# Changes to a minibinder against a heavy-metal-associated domain

The starting design was an 84-residue minibinder that lay along a strand of its target, a heavy-metal-associated domain-containing protein from a Cloacimonadota bacterium. All structures and outcomes here were computed, and none was measured.

Target sequence: MEKTIIIGIDGMRCNSCTANVERELSGLPGVKLVQVDLELEEARVTFDESLVDTQLFDKTIASLGFSVRNITQG

Starting binder: SPKFSIEVPGFFIEKQDGGFVGVISDNVDLDALEKALDEVIKQDPEVKKEAKEAIEEMKEEAKKQGLLTPKKQEALDFAIDFLQ

The predicted pose of the binder on its target:
């Protein structure tokens, strides 16, 4: 079942930073679409919730050196 | 295995059976996107229609599910027009 969440990401301030987030999130199993907004410091992720959970998104973003500000439903 | 993929900073699409995996951001380098699209078509002209359809699907999903800003729409429309 497809679900969309909005992940607020602190520290995402430049294009190369967003490219890393985009690449790592889109490579996770079950992710279909990643939409990054640098101005809002958000990533909107559409995914199959049977294949991946939101804790993996949190872990992935943290591993890149950013902080998850919040996760809300899309 | 994917049937094709296009990857530049801020714009990624990979065609899979039954769908796509994609990335779209506000900061797509349109010159890089044009070169990537041209290279895919040159290597396999048969994928041109599939690429256009997949990018159209990504545009519709982005509209439905998220923030389809003018910059994201510009990049998607550029690619779709290029693949006509």
């Amino acid at each position: 079942m497809e679900k969309t969440i909005i992940i607020g990401i602190d520290g995402m301030r430049c294009n190369s930073c967003t490219a890393n987030v985009e690449r790592e999130l889109s490579g996770l199993p079950g992710v279909k679409l990643v939409q990054v907004d640098l101005e809002l410091e958000e990533a909107r992720v559409t995914f199959d919730e049977s294949l991946v959970d939101t804790q993996l998104f949190d872990k992935t973003i943290a591993s890149l050196g950013f902080s998850v500000r919040n996760i809300t439903q899309g | 295995s994917p049937k094709f993929s296009i990857e530049v900073p801020g714009f990624f699409i990979e065609k899979q059976d039954g769908g796509f995996v994609g990335v779209i951001s506000d900061n797509v380098d349109l010159d890089a996107l044009e070169k990537a699209l041209d290279e895919v078509i040159k290597q396999d002209p048969e994928v041109k229609k599939e690429a256009k359809e997949a990018i159209e699907e990504m545009k519709e999903e982005a509209k439905k599910q998220g923030l389809l800003t003018p910059k994201k729409q510009e990049a998607l429309d550029f690619a779709i027009d290029f693949l006509q």

Binder G22 and I24, in the third strand, made backbone hydrogen bonds with the target strand running from K32 to V36. On one side of this pairing, binder E7, V23 and N27 met the target's helical residues R23, E22 and N15, respectively. On the other, the binder's second helix covered the target sheet, with M58 and E61 against target L33.

## The flanks of the paired strands

The first variant, Q65K, made predicted binding deteriorate sharply versus the starting design. Binder Q65, in the second helix, had hydrogen bonded to target T4, made a backbone hydrogen bond to R44 and rested against T46. The lysine variant could not be placed reliably. Glutamine both donates and accepts hydrogen bonds, whereas the charged lysine side chain only donates, which may suit this polar patch poorly.

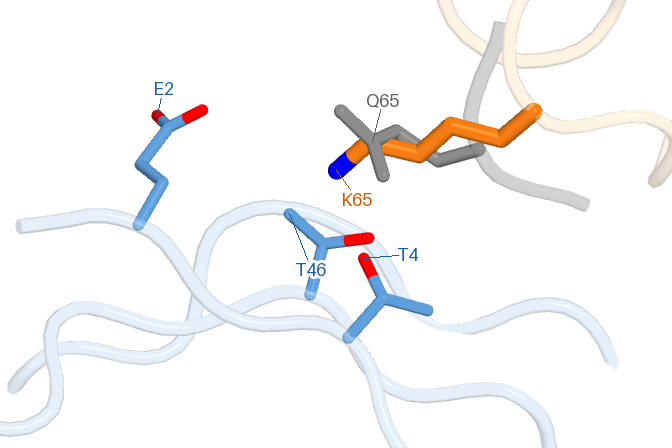
Binder Q65K overlaid on the earlier pose, with the old side chain in gray, the new one in orange and target E2, T4 and T46 in blue. Only one of the repeated predictions is pictured each time, with dashes for its possible hydrogen bonds; the text goes by what most predictions agree on, which may be fewer bonds.

S25F, placed in the starting design, shifted predicted binding very unfavorably. Binder S25, in the loop after the third strand, had sat against target V36, and with phenylalanine no dependable pose emerged. An aromatic ring was probably too bulky so near the paired backbones.

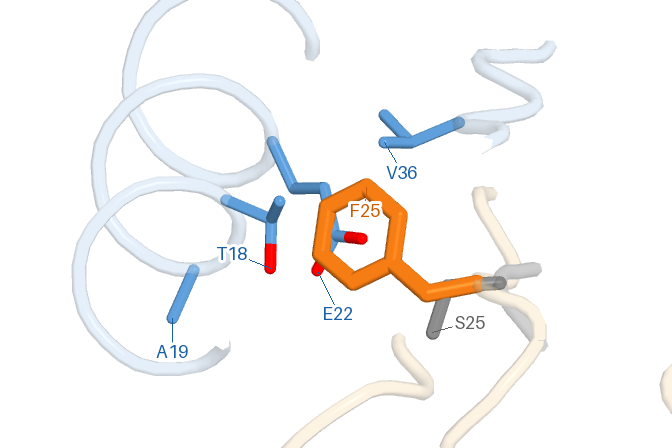
Binder S25F overlaid on the earlier pose, beside target T18, A19, E22 and V36.

The prediction for E7K was essentially unaltered binding, and the change was not kept. Reversing this charge in the binder's first strand removed a salt bridge to target R23 and left the lysine without a steady partner, while binder V21 gained contact with target S26. Either the salt bridge mattered little or the new contact offset its loss.

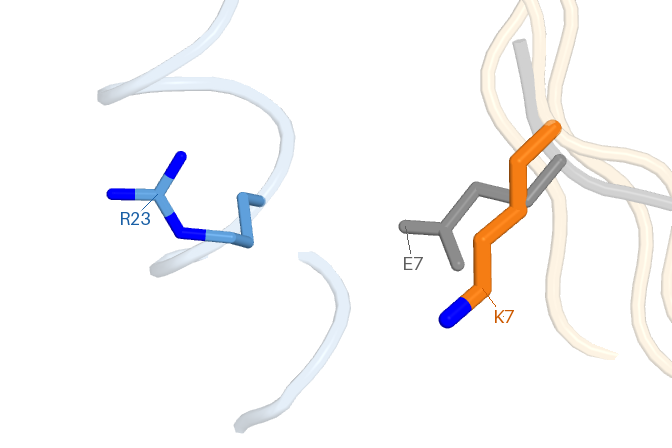
Binder E7K and target R23.

With N27E on the binder, predicted binding went up greatly, and this variant became the current lead. The loop asparagine had touched and hydrogen bonded to target N15, whereas the glutamate lay against target L38. Binder F12 and V21 also came against target S26. The gain may therefore have reflected a small resettling of the interface as well as the longer side chain's reach.

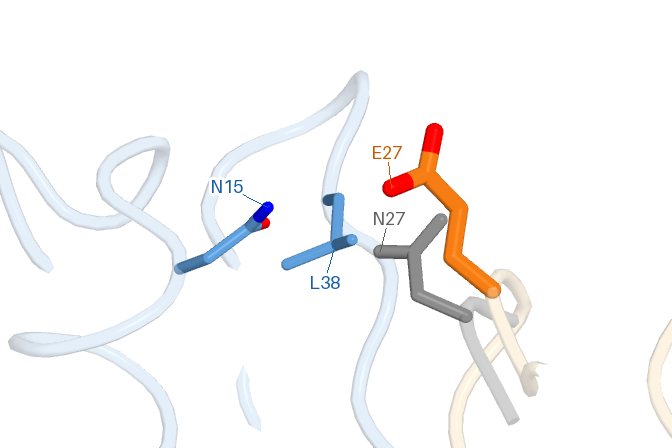
Binder N27E with target N15 and L38.

## The helices over the target sheet and the neighboring strand

Once A62V was introduced, the binder was predicted to bind about as before, so the current lead stood. In the second helix, binder A62 had only grazed target L33 and Q35, and the larger valine packed against both. However, binder Q65 lost its backbone hydrogen bond to target R44, and binder K72 lost its packing on target Q35, possibly cancelling the benefit.

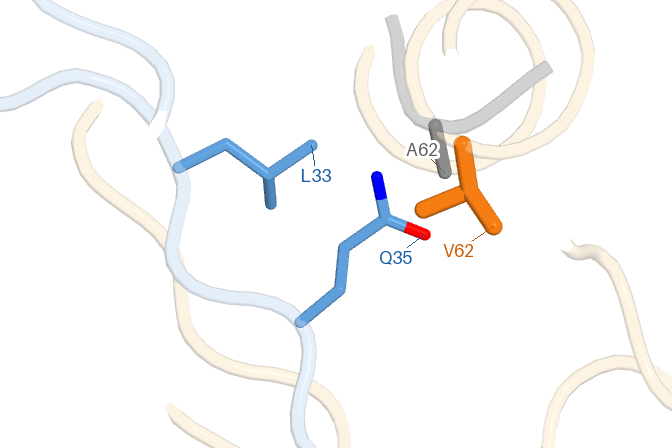
Binder A62V with target L33 and Q35.

E7Y/S25N/E61P made modelled binding deteriorate severely versus the current lead, leaving no trustworthy pose. Binder E7 had paired with target R23, and binder S25 had touched target V36. Binder E61, although near the like charge of target E2, had packed on K32 and L33 and formed a salt bridge with K32. Proline within a helix was a plausible cause, but the three changes were not separated.

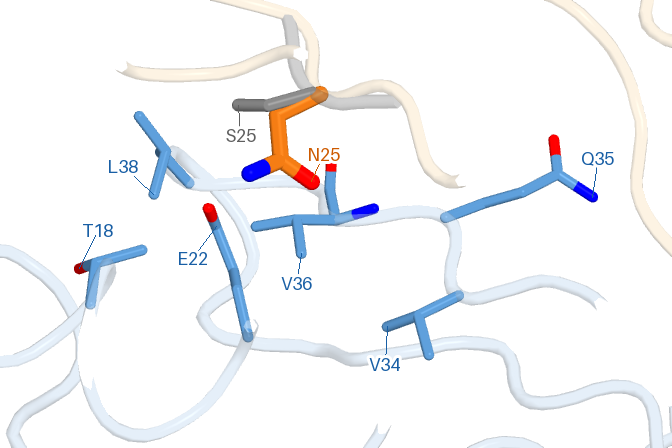
Binder S25N overlaid on the earlier pose, near target T18, E22, V36 and L38.

G66D, placed in the current lead, shifted predicted binding strongly for the worse. Binder G66, just past the second helix, had only brushed target Q35 and R44, and the variant had no reliable placement, so contacts did not explain the loss. The loop may need a backbone shape that glycine adopts more easily than aspartate.

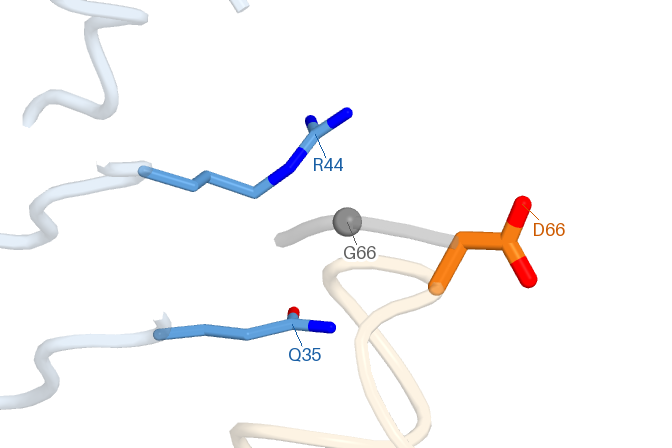
Binder G66D with target Q35 and R44.

The computed result for I24K/K72Y was badly impaired binding. Binder I24 had paired its backbone with target V34 and V36 and leaned on Q35. Binder K72, in the third helix, had also leaned on target Q35 and hydrogen bonded to the V36 backbone. No convincing complex formed. Replacing a strand-favoring hydrophobic residue with a charged one could have unsettled the pairing, though the tyrosine may have contributed too.

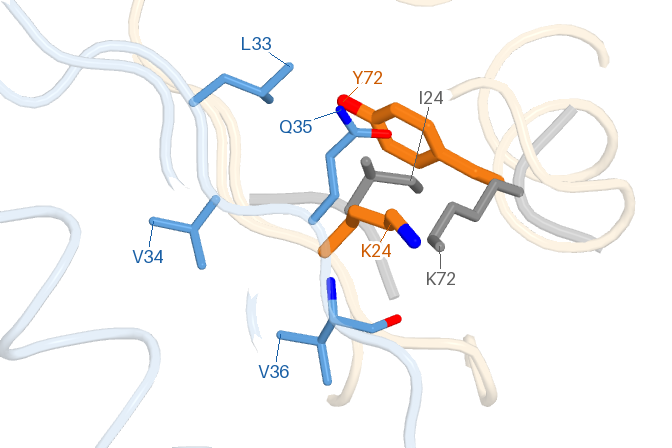
Binder I24K/K72Y overlaid on the earlier pose, with target L33, V34, Q35 and V36.

With V23T/D26S/M58Q on the binder, predicted binding fell steeply and the pose became uncertain. Binder V23 had packed against target E22 and V34, and binder M58 against target L33. Binder D26 had shared a backbone hydrogen bond with target V36 while sitting near the negative D37. Any relief of that repulsion was apparently outweighed, perhaps because two hydrophobic contacts became polar at once.

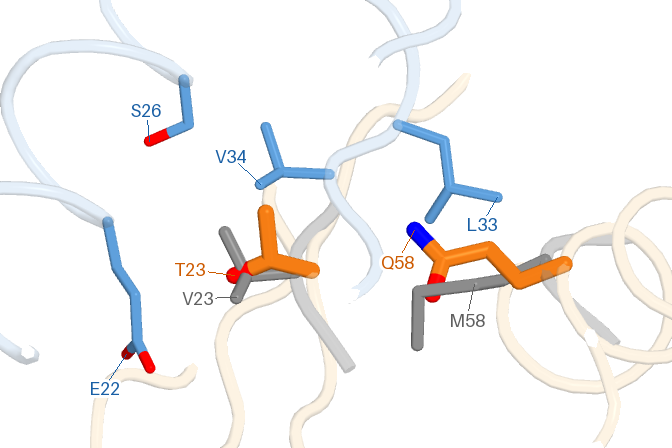
Binder V23T/M58Q overlaid on the earlier pose, with target E22, S26, L33 and V34.

Once S25G was made, the binder was expected to hold the target far more loosely. The change removed the side chain from a residue that had touched target V36, and no clear pose remained. Glycine may also have made the loop too flexible. Together with S25F, this suggested that binder position 25 needed a side chain of modest size.

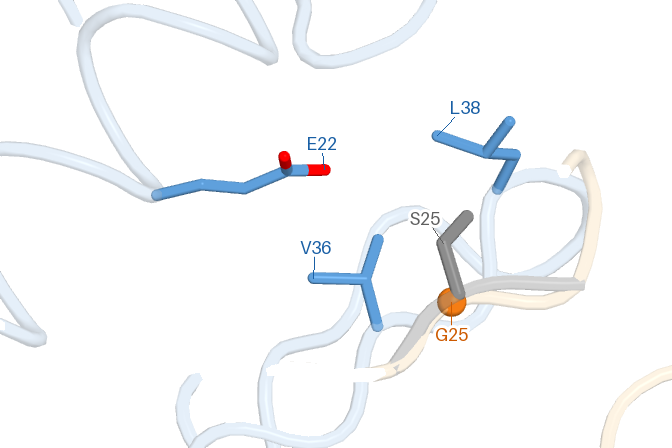
Binder S25G overlaid on the earlier pose, with target E22, V36 and L38.

## Around target L33 and Q35

A62V/L67Q improved predicted binding and became the current lead, with N27E retained. Both original residues had made only glancing contact. Now binder V62 packed on target Q35, and binder Q67, in the loop, lay against target Q35 and R44. Binder Q65 traded its earlier contacts for hydrogen bonds to target Q35 and T46, and binder K72 also hydrogen bonded to Q35. Since A62V alone had been neutral, the gain seemed to require L67Q, alone or with the valine. An amide plausibly suited these polar neighbors better than leucine.

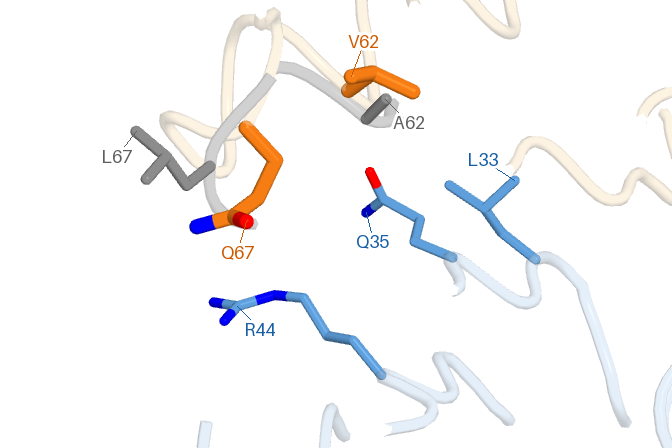
Binder A62V/L67Q with target L33, Q35 and R44.

I24F/M58F, placed in the current lead, gave a large unfavorable shift in modelled binding. Binder I24 had paired with target V34 and packed on Q35, and binder M58 had covered target L33. The variant could not be positioned with confidence. Both sites stayed hydrophobic, so the bulk or rigidity of one or both rings was the likelier problem.

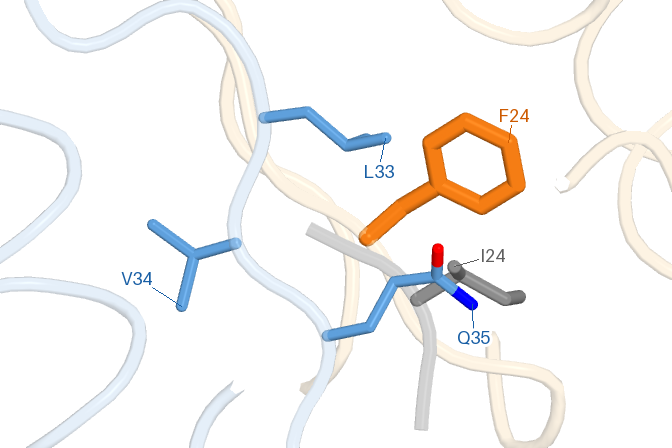
Binder I24F with target L33, V34 and Q35.

The prediction for F20Y/I24F was greatly impaired binding. In the binder's third strand, Y20 kept the contact with target K32 but lost that with L33. Binder F24 made backbone hydrogen bonds with target V34 and V36 but no longer packed on Q35. Backbone pairing alone thus seemed insufficient. I24F was common to this variant and the previous one, although it was never tested alone.

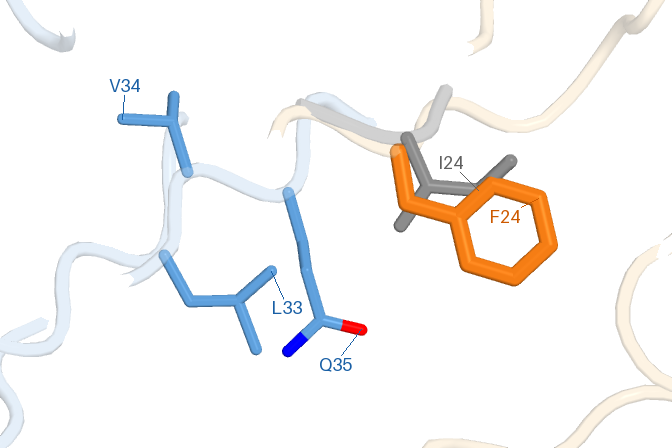
Target L33, V34 and Q35 around the binder change I24F.

## The binder sheet and the target helix

With F12R/S25N/E57S on the binder, predicted binding went up, and all three changes joined the current lead. In the second strand, binder R12 hydrogen bonded to target S26, where phenylalanine had simply packed. Binder N25 hydrogen bonded to target E22, which the serine had by then only skimmed, along with V36. Binder position 57 had no steady contact before or after, and binder Q65 regained its hydrogen bond to target T4. Better polar matching with the helix was a reasonable explanation, but no single change could be credited.

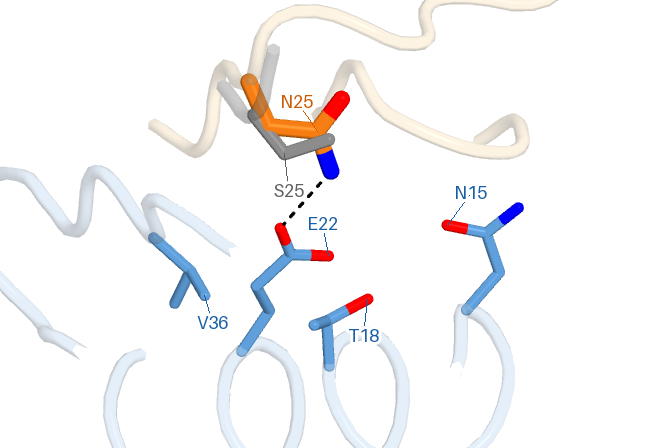
Binder S25N with target N15, T18, E22 and V36.

Once G22Y/M58V was introduced, the binder was predicted to bind much more loosely, with no well-defined pose. Binder G22 had paired with the backbone of target K32 and V34, and a tyrosine may have obstructed that close approach. The shorter valine at binder position 58 might also have failed to reach target L33.

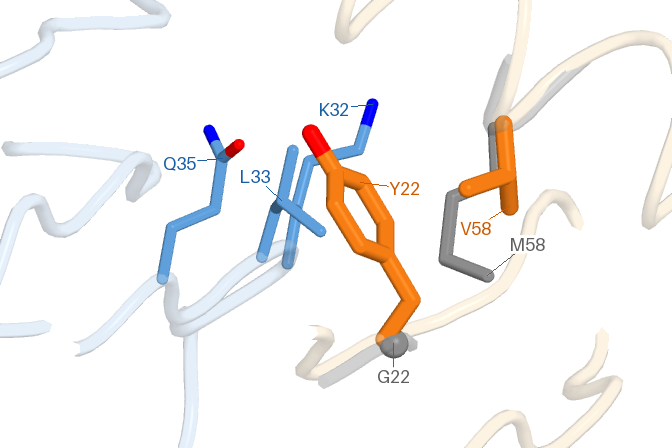
Binder G22Y/M58V overlaid on the earlier pose, with target K32, L33 and Q35.

V23I/M58N/Q67G made computed binding deteriorate heavily versus the current lead. These binder positions had packed on target E22, L33 and R44, respectively, and the variant found no reliable fit. Losing the hydrophobic methionine or the glutamine side chain looked more disruptive than enlarging the valine, but their effects were not distinguished.

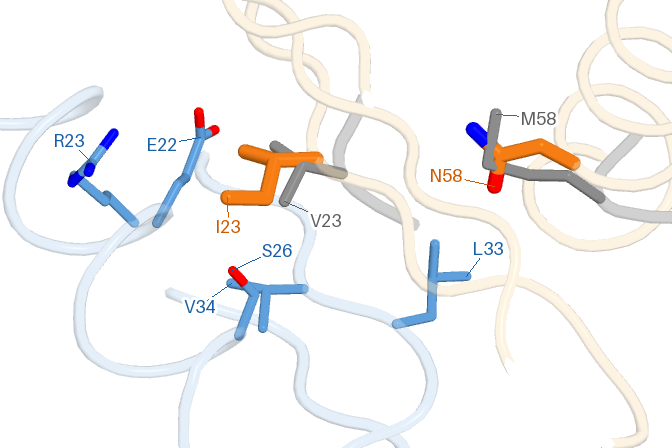
Binder V23I/M58N with target E22, R23, S26, L33 and V34.

V23Y/I24A, placed in the current lead, moved predicted binding far downward. Binder Y23 kept contact with target E22 and added S26, binder R12 packed on target S26, and binder E27 touched and hydrogen bonded to target N15. Binder A24, however, lost both the backbone bond to target V34 and the packing on Q35. Extra contact along the helix apparently could not make up for a weakened strand pairing.

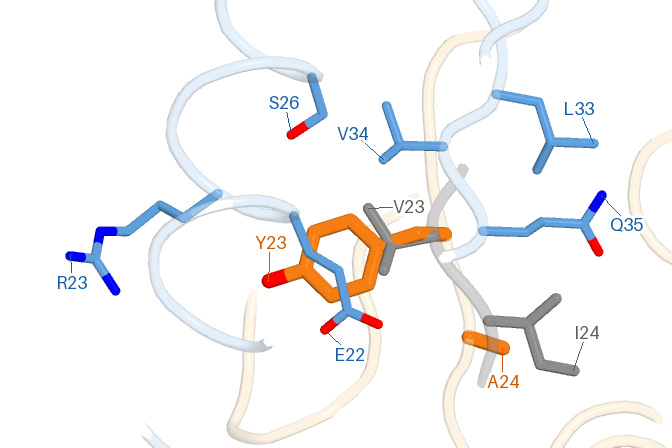
Binder V23Y/I24A with target E22, R23, S26, L33, V34 and Q35.

## The whole interface

The best design carried F12R/S25N/N27E/E57S/A62V/L67Q. It was predicted to bind far better than the starting design, with a confidently modelled interface.

Final binder: SPKFSIEVPGFRIEKQDGGFVGVINDEVDLDALEKALDEVIKQDPEVKKEAKEAIESMKEEVKKQGQLTPKKQEALDFAIDFLQ

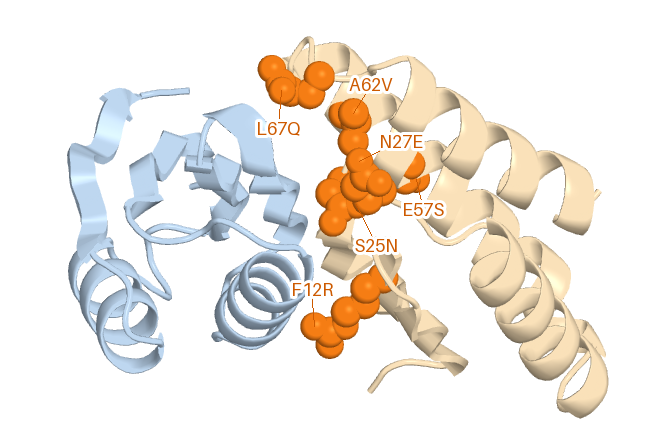
The final complex, with the target in pale blue, the binder in pale orange and side chains that differ from the start as orange spheres.

The predictions favored a binder that paired its strand with target K32 and V34, using glycine at binder position 22 and isoleucine at 24. Hydrophobic binder residues F20 and M58 covered target L33, and binder V23 rested on target E22. Over the polar target patch of T4, Q35, R44 and T46, the favored binder residues were Q65, Q67 and K72, with V62 alongside and glycine kept at 66.

Toward the target helix, the favored design had hydrogen bond donors at binder positions 12 and 25, facing target S26 and E22, while the salt bridge from binder position 7 appeared dispensable. Glutamate at binder position 27 gave the one large predicted gain, although it had no steady contact in the final complex to explain this.

The predictions disfavored lysine at binder position 65, aspartate at 66, and phenylalanine or glycine at 25. Every variant that replaced binder G22, V23, I24 or M58 also fared far worse. Those replacements always came with other changes, so they argued for preserving this core as a group.